Side-chain substitutions in an antibody against a cofactor biosynthesis domain

A tryptophan, flanked by an aspartate and a threonine, sits in a strand at the middle of this binding site. The target is a dinitrogenase iron-molybdenum cofactor biosynthesis domain-containing protein from Actinomycetota, and the binder is an antibody Fv with a heavy chain (HC) and a light chain (LC). All the structures and effects on binding described here come from computation, and none has been measured.

Target sequence: MIIATPIDPEGRSAHSWGKAQWIGVADVRDGSVADWTVHEVRWDESHDAGTHGSHHARVVRFLKEQQIEAVVVDHVGDGMARTLHTMGIPTLQSSPGYAQASVLAALRGHHL

Starting antibody: VH: EVQLQQSGADLVKPGASVKLSCTASGFTFTNRNIHWVKQRPEQGLEWIGRIYLKDGDTKYDPKFQGKATITTDTSSNTAYLQLSSLTSEDTAVYYCASKAPGGPGALGYWGQGTSVTVSS VL: DIQMTQSPASLSASVGETVTITCRASGNIVIHLAWYQQKQGKSPQLLVYSASNLADGVPSRFSGSGSGTQYSLKINSLQPEDFGSYYCQHYANYPRTFGGGTKLEIK

Structure prediction before any mutation:
């Protein structure tokens, strides 16, 4: 299962999806992280620099290109939450700490 | 106990191909990547690529595309590294390695290495 | 692709000294950094993962630190068994490149 989560400069779960600087992408198989990649997306800049439509399009393109199946986040704005819902991508609650551990904890709390 | 056992040393001619093997023992290896690493004499480590043993999904350093082909036999928990069109630049020790348990991608388990010598 | 610049390339020190080896990444690797020790004729061994976590069985005289693009391995109170080669590696993305290595020699 391919999971995206925002991360901070310390590799911890970050608060905001829509303004993330970095996204971690986990390939979770059999209860463990089989693969992990870090993507510098700079959505904080595109959120402020362009239209909301162009920002959302960048986020949607990332989700499709990376084949994301779920998102682990603390906070997501109303517009992006509707977009994720329409795409059939569930949002799961993140926990404090390192992002990979947060992803695994979120999945254990949901039988996905 | 987790172990990576590699095939024995090879002496090969320029222009030939060689196929190295890495067999994982430990039931968790079917859910893990096997990485291949090159080390030329008196030189550092170069990451070649990795394969996910269960489904054969691969990633390569672009420098090794066309030179290296990584494959798997899921029934035997074995990864293979094939090197084609061998030159003296391919003379090296080749390691297989895998992620440490609980670690986020650092290589905690290493095979013993396979020496490949390309000579005329 | 992220390149790792490791320094120094070689280092001589006496038993009991403290040494520091550094790695610089060409892009932010967000603590996705490992350190390995390789003794002559042997396979590499993991020392540190996630920039600062010691692998099992690694003596506490080893420590890793850093964030962003700058990372260090420190070895306190060098022992005779610590000489050999040291490598950093990032695993933030593909390819998972190594630093050029540091050969640690004992005076």
């Amino acid at each position: 299962m391919i999971i995206a989560t925002p991360i901070d400069p310390e590799g911890r779960s970050a608060h905001s999806w829509g303004k993330a600087q970095w996204i971690g992408v986990a390939d979770v198989r059999d209860g463990s992280v089989a693969d992990w990649t870090v993507h510098e997306v700079r959505w904080d800049e595109s959120h402020d620099a362009g239209t909301h439509g162009s920002h959302h399009a960048r986020v949607v393109r990332f989700l499709k290109e990376q084949q994301i199946e779920a998102v682990v986040v603390d906070h997501v704005g109303d517009g992006m939450a509707r977009t994720l819902h329409t795409m059939g991508i569930p949002t799961l609650q993140s926990s404090p700490g390192y992002a990979q551990a947060s992803v695994l904890a979120a999945l254990r709390g949901h039988h996905l | 106990e987790v172990q990576l056992q590699q095939s024995g040393a090879d002496l090969v001619k320029p222009g030939a191909s060689v196929k190295l093997s890495c067999t994982a023992s430990g039931f968790t290896f079917t859910n893990r990547n096997i990485h291949w690493v090159k080390q030329r004499p008196e030189q550092g480590l170069e990451w070649i690529g990795r394969i996910y043993l269960k489904d054969g999904d691969t990633k390569y350093d672009p420098k090794f595309q066309g030179k290296a082909t990584i494959t798997t036999d899921t029934s035997s928990n074995t990864a293979y590294l094939q090197l084609s069109s061998l030159t003296s630049e391919d003379t090296a020790v080749y390691y297989c390695a895998s992620k440490a348990p609980g670690g986020p991608g650092a290589l905690g388990y290493w095979g013993q290495g396979t020496s490949v010598t390309v000579s005329s | 692709d992220i390149q790792m610049t490791q320094s120094p390339a070689s280092l001589s020190a006496s038993v009991g000294e403290t040494v520091t080896i550094t790695c610089r990444a060409s892009g932010n690797i967000v603590i996705h950094l490992a350190w390995y020790q390789q003794k002559q004729g042997k396979s590499p061994q993991l020392l540190v993962y996630s920039a600062s976590n010691l692998a099992d069985g690694v003596p506490s005289r080893f420590s890793g630190s850093g964030s962003g693009t700058q990372y260090s391995l420190k070895i306190n109170s060098l022992q005779p068994e610590d000489f050999g080669s040291y490598y950093c590696q990032h695993y933030a993305n593909y390819p998972r490149t190594f630093g050029g290595g540091t050969k640690l020699e004992i005076k």

Numbering runs sequentially along each chain. Antibody residues carry the prefix HC or LC, and residues without one belong to the target.

The central tryptophan is W36. In the starting model, the heavy chain meets the charged and polar stretch that precedes it, from R29 to D35. The light chain covers D35 to V38, along with W22 and the loop residues P9 and E10. Each trial is compared with the parent, the best-ranked design up to that point.

Trial 1 makes the substitution LC H32->A, and the modelled interaction gets weaker. This CDR-L1 histidine hydrogen bonds to W36 and rests against both W36 and V38. The variant cannot be placed reliably on the target, probably because a methyl group supplies neither the polar atoms nor the reach of the ring.

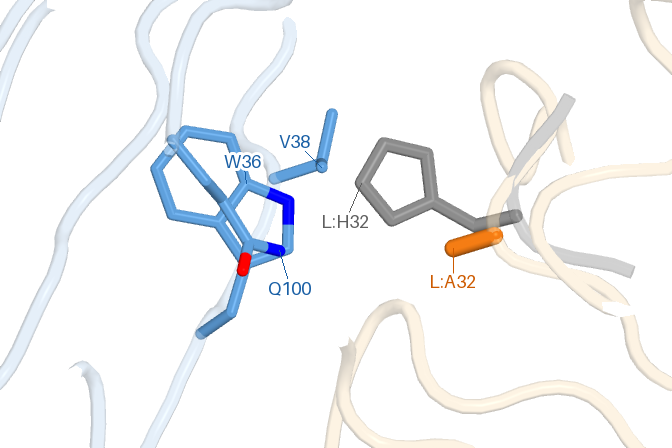
LC H32->A near W36, V38 and Q100, with the old side chain in gray, the new one in orange and target residues in blue. Here and below, any dashes link polar atoms that lie close in one sampled model; the discussion ignores those that don't recur across predictions.

Trial 2 combines HC N31->I, HC Y52->E and LC R96->G, and ranks far worse. In the parent, HC N31 hydrogen bonds to D30, HC Y52 lies against R29 and A34, and LC R96 pairs with D35 and bonds to the W36 backbone. The variant has no dependable binding geometry. Lost polar contacts and a more negative surface near D30 and D35 may both matter, but the three effects cannot be separated.

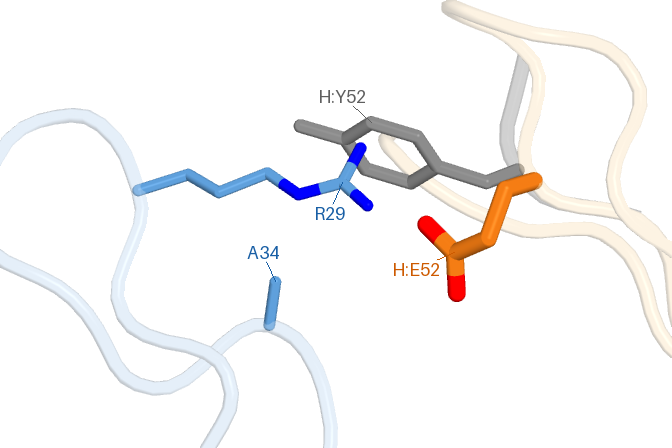
HC Y52->E beside R29 and A34.

With LC I31->H in trial 3, the modelled interaction gets stronger. Both side chains lie against E10 from CDR-L1, and a polar imidazole may be a better neighbor for glutamate, although no new hydrogen bond appears there. Elsewhere, LC N53 settles against Y98 while HC N31 loses its packing with D30. This variant becomes the parent.

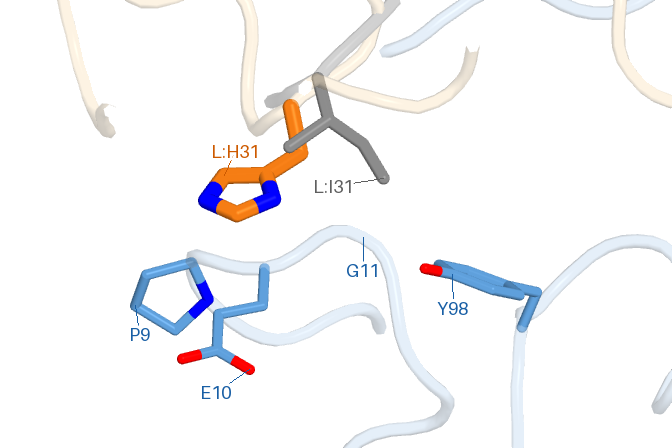
LC I31->H with P9, E10, G11 and Y98.

Trial 4, HC Y52->A, leaves the ranking essentially unchanged. The CDR-H2 tyrosine covers R29 and A34, whereas alanine makes no lasting contact. The ring evidently contributes little in this parent, which keeps its tyrosine.

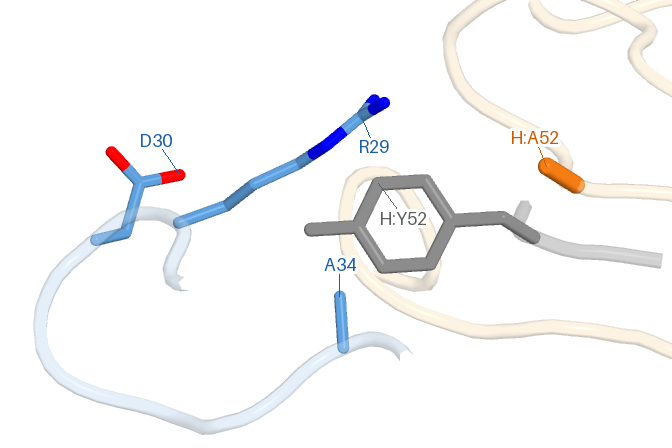
HC Y52->A near R29, D30 and A34.

Trial 5 brings together HC Y52->V, HC G103->A and LC H31->P, and the modelled interaction becomes much weaker. The variant's placement is uncertain. HC G103 in CDR-H3 only grazes Q100, but glycine can adopt backbone shapes that alanine resists. Proline replaces the ring next to E10 and constrains CDR-L1. Since HC Y52 has just tolerated truncation, these two changes are the likelier causes, though neither is isolated.

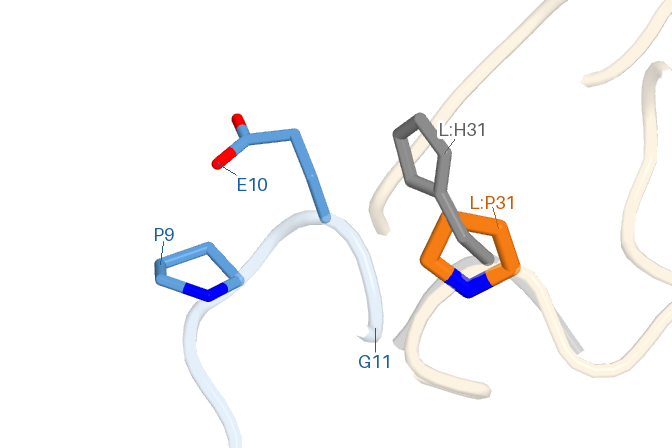
LC H31->P beside P9, E10 and G11.

In trial 6, HC R50->K, HC Y52->H and LC N53->R give a design that ranks far worse. HC R50 forms a salt bridge with D35, and LC N53 in CDR-L2 touches and hydrogen bonds to Y98. Lysine keeps the charge but lacks arginine's forked tip, histidine offers R29 and A34 a smaller ring, and arginine is much longer than asparagine. No reliable complex emerges to show which matters.

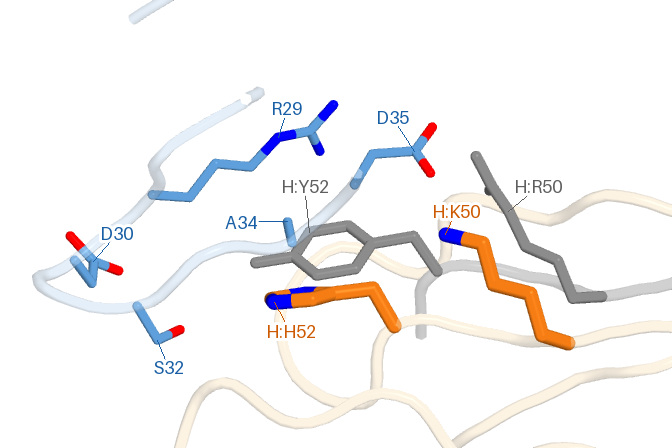
HC Y52->H and HC R50->K with R29, D30, S32, A34 and D35.

Trial 7 tests LC V30->A alone, and the modelled interaction weakens sharply. The CDR-L1 valine nestles against P9 and W22, whose rings provide a nonpolar surface. With alanine the antibody finds no settled position, which suggests that this patch needs more hydrocarbon than a methyl group provides.

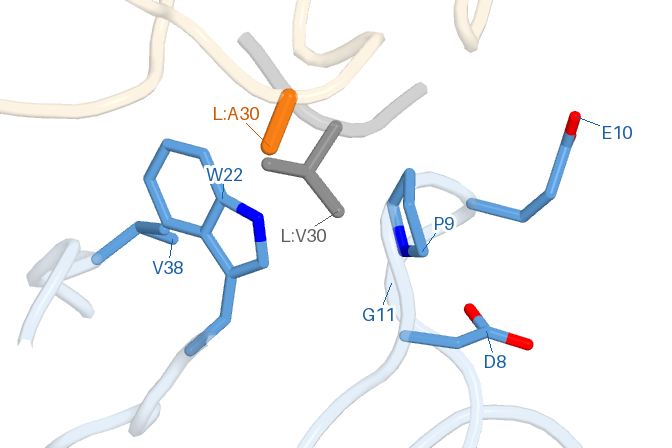
LC V30->A among D8, P9, E10, G11, W22 and V38.

Trial 8 pairs LC V30->I with LC H32->Q and ranks far worse. Isoleucine adds a carbon at the position facing P9 and W22. Glutamine replaces the ring that bonds to W36 and touches V38 with a flexible amide. The resulting model is too uncertain to assign contacts, and this trial alone cannot divide the loss between them.

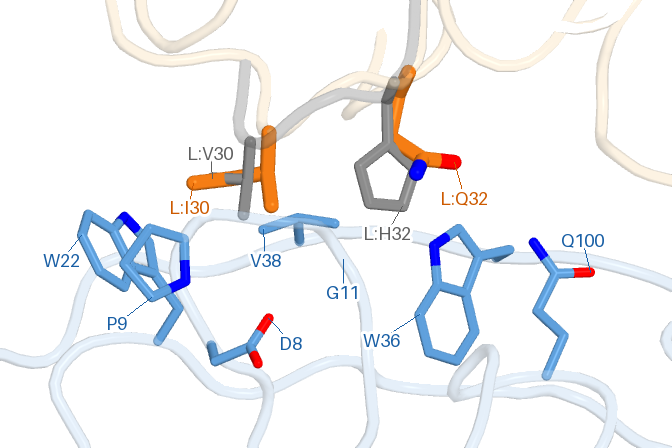
LC V30->I and LC H32->Q near P9, W22, W36 and V38.

Trial 9 introduces LC S52->I, LC A92->Q and LC R96->W, and the modelled interaction becomes much stronger. LC position 52 only brushes Y98, before and after. In CDR-L3, glutamine stays against V38 but loses the backbone hydrogen bond that alanine makes to it. Tryptophan gives up the arginine's bond to the W36 backbone and has no consistent target contact.

These local changes do not explain the gain. The heavy chain may sit differently, since HC N31 gains hydrogen bonds to the D30 backbone and, through its own backbone, to S32, while HC R50 moves near the like-charged R29. No single substitution can be credited, and all three pass into the new parent.

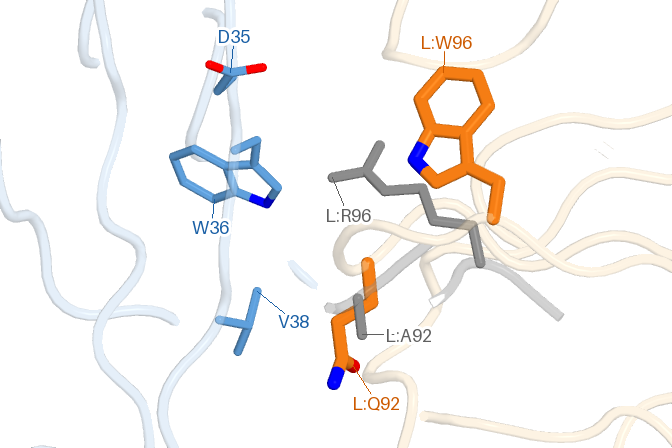
LC A92->Q and LC R96->W with D35, W36 and V38.

Trial 10, HC R50->M with LC H31->V, ranks far worse. Methionine would relieve any repulsion from R29 but cannot form the salt bridge with D35, and valine puts a small nonpolar group in place of the histidine beside E10. Either could account for the lack of a well-defined complex.

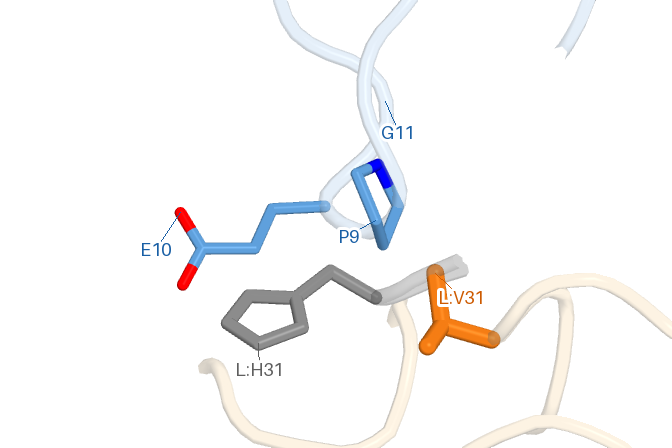
LC H31->V next to P9, E10 and G11.

Trial 11 makes LC H32->Q by itself, and the modelled interaction is much weaker. The parent's histidine bonds to W36 and touches V38, while the variant cannot be positioned with confidence. Glutamine can hydrogen bond too, so this result and the alanine result suggest that the ring's shape matters along with its polarity. This substitution may also be enough to explain trial 8.

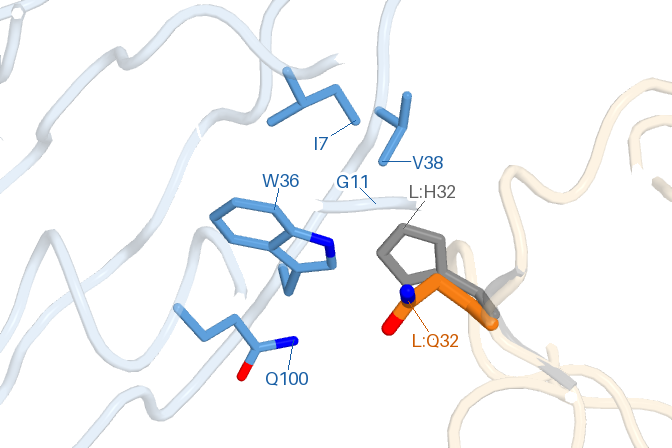
LC H32->Q near W36, V38 and Q100, with the variant overlaid on the parent's pose.

After HC D57->G in trial 12, the design ranks far worse. The CDR-H2 aspartate lies against R29 and forms a salt bridge with it, despite being close to the negative D35. Glycine loses this contact and may also loosen the loop. LC N93 gains a hydrogen bond to the V38 backbone, but that evidently does not compensate.

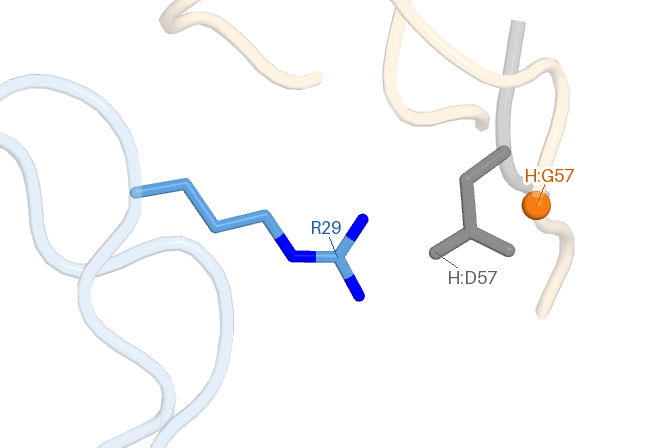
HC D57->G beside R29.

Trial 13 makes HC Y52->N, and the modelled interaction gets weaker. In this parent the tyrosine not only covers R29 and A34 but also hydrogen bonds to D30 and the R29 backbone. Asparagine scarcely reaches R29 or A34, and HC N31 loses its bond to the D30 backbone. The tyrosine's added bonds may explain why shortening it is costly now although alanine was tolerated in trial 4.

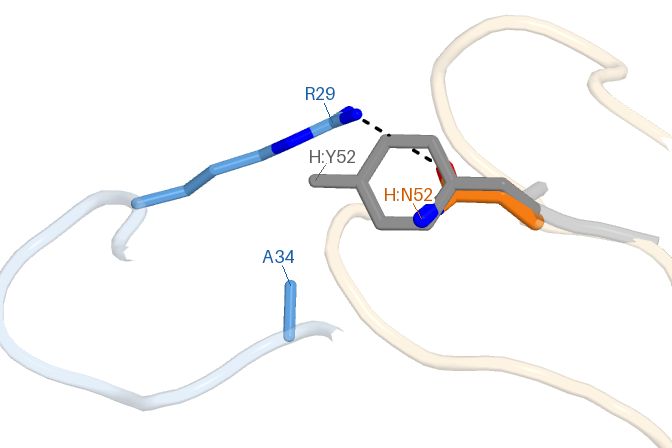
HC Y52->N near R29 and A34, with the parent overlaid on the variant's pose.

With LC H31->L, trial 14 ranks far worse. The histidine's contact with E10 gives way to a complex that cannot be modelled reliably. A polar ring probably suits the glutamate better, but the starting isoleucine does hold this contact, so side-chain shape or the other changes in the parent must also be considered.

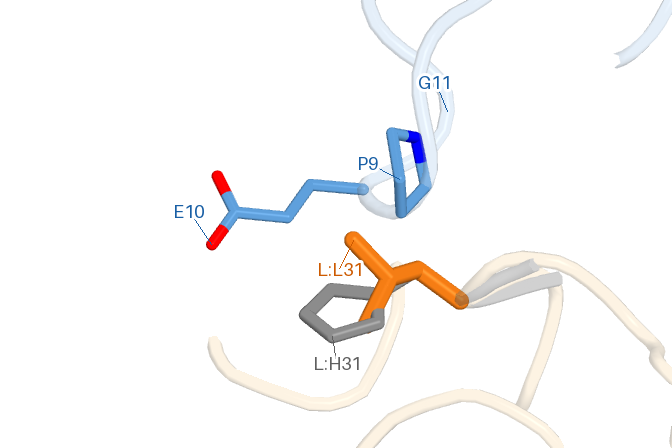
LC H31->L near P9, E10 and G11, with the variant overlaid on the parent's pose.

Trial 15 combines HC N33->D with HC Y52->N, and the modelled interaction weakens greatly. HC N33 in CDR-H1 hydrogen bonds to the A34 backbone, whereas aspartate, which lacks the amide donor, hardly meets A34. The tyrosine's contacts fade as before, and HC N31 loses its bonds to D30 and S32, though LC N93 gains one to the V38 backbone. The drop exceeds that of trial 13, suggesting that the aspartate adds its own penalty.

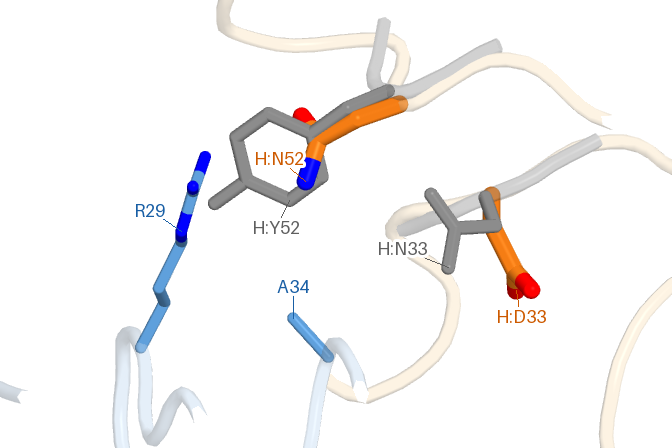
HC Y52->N and HC N33->D near R29 and A34, with the parent overlaid on the variant's pose.

In trial 16, HC K54->Y, LC S50->D and LC N53->L together rank far worse. Tyrosine cannot reproduce the lysine's salt bridge with D30. In CDR-L2, a charge replaces the serine that touches Y98, and leucine cannot supply the asparagine's hydrogen bond to Y98. The variant has no clear placement, and the cause remains unresolved.

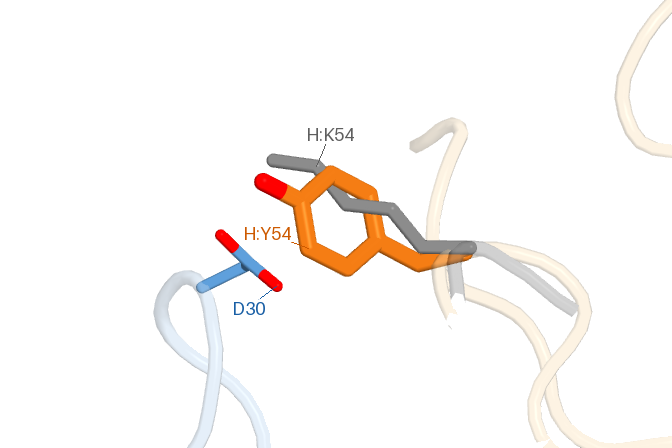
HC K54->Y beside D30, with the variant overlaid on the parent's pose.

Trial 17 joins HC Y52->N, LC N28->E and LC V30->A, giving a much weaker modelled interaction. Glutamate rests against W22, which LC N28 only skims. Alanine keeps P9 and gains a backbone hydrogen bond with G11, but loses W22. HC N52 makes no persistent contact, and HC N31 loses its bonds to D30 and S32, while HC N33 gains one to D35. The new contacts apparently cannot offset two substitutions that have each been unfavorable alone.

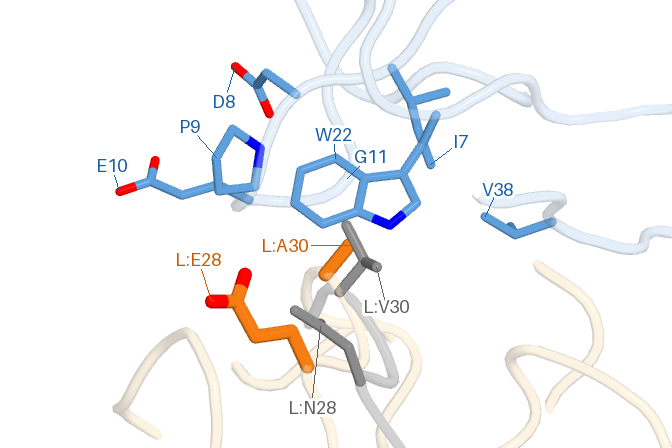
LC V30->A and LC N28->E near P9, G11, W22 and V38.

Trial 18 pairs LC V30->I with LC Q92->L, and the modelled interaction gets stronger. Isoleucine keeps the contacts with P9 and W22, leucine keeps the contact with V38, and LC N93 gains a hydrogen bond to the V38 backbone. Added hydrocarbon plausibly suits both nonpolar surfaces, though neither substitution is tested alone. Both are retained.

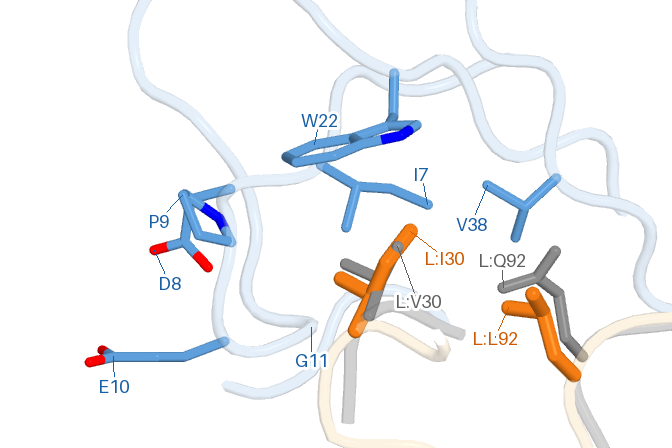
LC V30->I and LC Q92->L near P9, W22 and V38.

This design is the best overall, ranking far better than the start with a confidently predicted interface. Its heavy chain is unchanged, and it carries LC V30->I, LC I31->H, LC S52->I, LC A92->L and LC R96->W.

Final antibody: VH: EVQLQQSGADLVKPGASVKLSCTASGFTFTNRNIHWVKQRPEQGLEWIGRIYLKDGDTKYDPKFQGKATITTDTSSNTAYLQLSSLTSEDTAVYYCASKAPGGPGALGYWGQGTSVTVSS VL: DIQMTQSPASLSASVGETVTITCRASGNIIHHLAWYQQKQGKSPQLLVYSAINLADGVPSRFSGSGSGTQYSLKINSLQPEDFGSYYCQHYLNYPWTFGGGTKLEIK

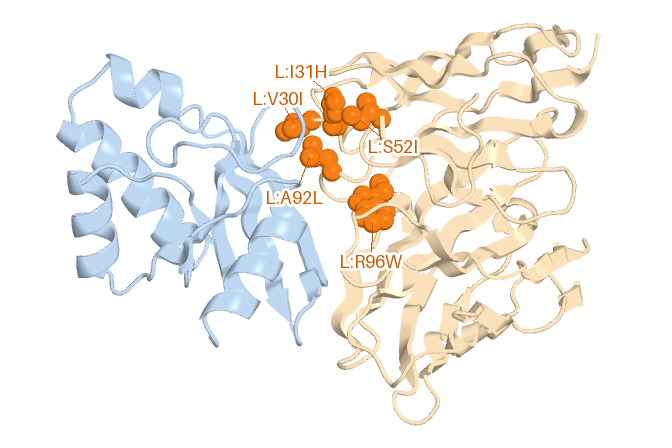
The whole final complex, with the target in pale blue, the antibody in pale orange and side chains that differ from the start as orange spheres.

For this target, the predictions favor a binder that meets nonpolar patches with branched hydrocarbon and polar groups with well-fitted partners. In the light chain, that means valine or isoleucine at LC 30 against P9 and W22, histidine at LC 31 beside E10, and histidine at LC 32 bonded to W36. Leucine at LC 92 fits against V38, although its support, like that for LC I52 and LC W96, comes only from combined substitutions.

In the heavy chain, the predictions favor aspartate at HC 57 opposite R29, asparagine at HC 33 on the A34 backbone, and tyrosine at HC 52 where it can hydrogen bond to R29 and D30. The salt bridges from HC R50 to D35 and HC K54 to D30, and the bond from LC N53 to Y98, are present in the best design but are never tested singly. The changes to avoid, by these predictions, are shrinking LC 30 to alanine, putting leucine at LC 31, replacing the LC 32 ring with alanine or glutamine, and removing the HC 57 carboxylate that pairs with R29.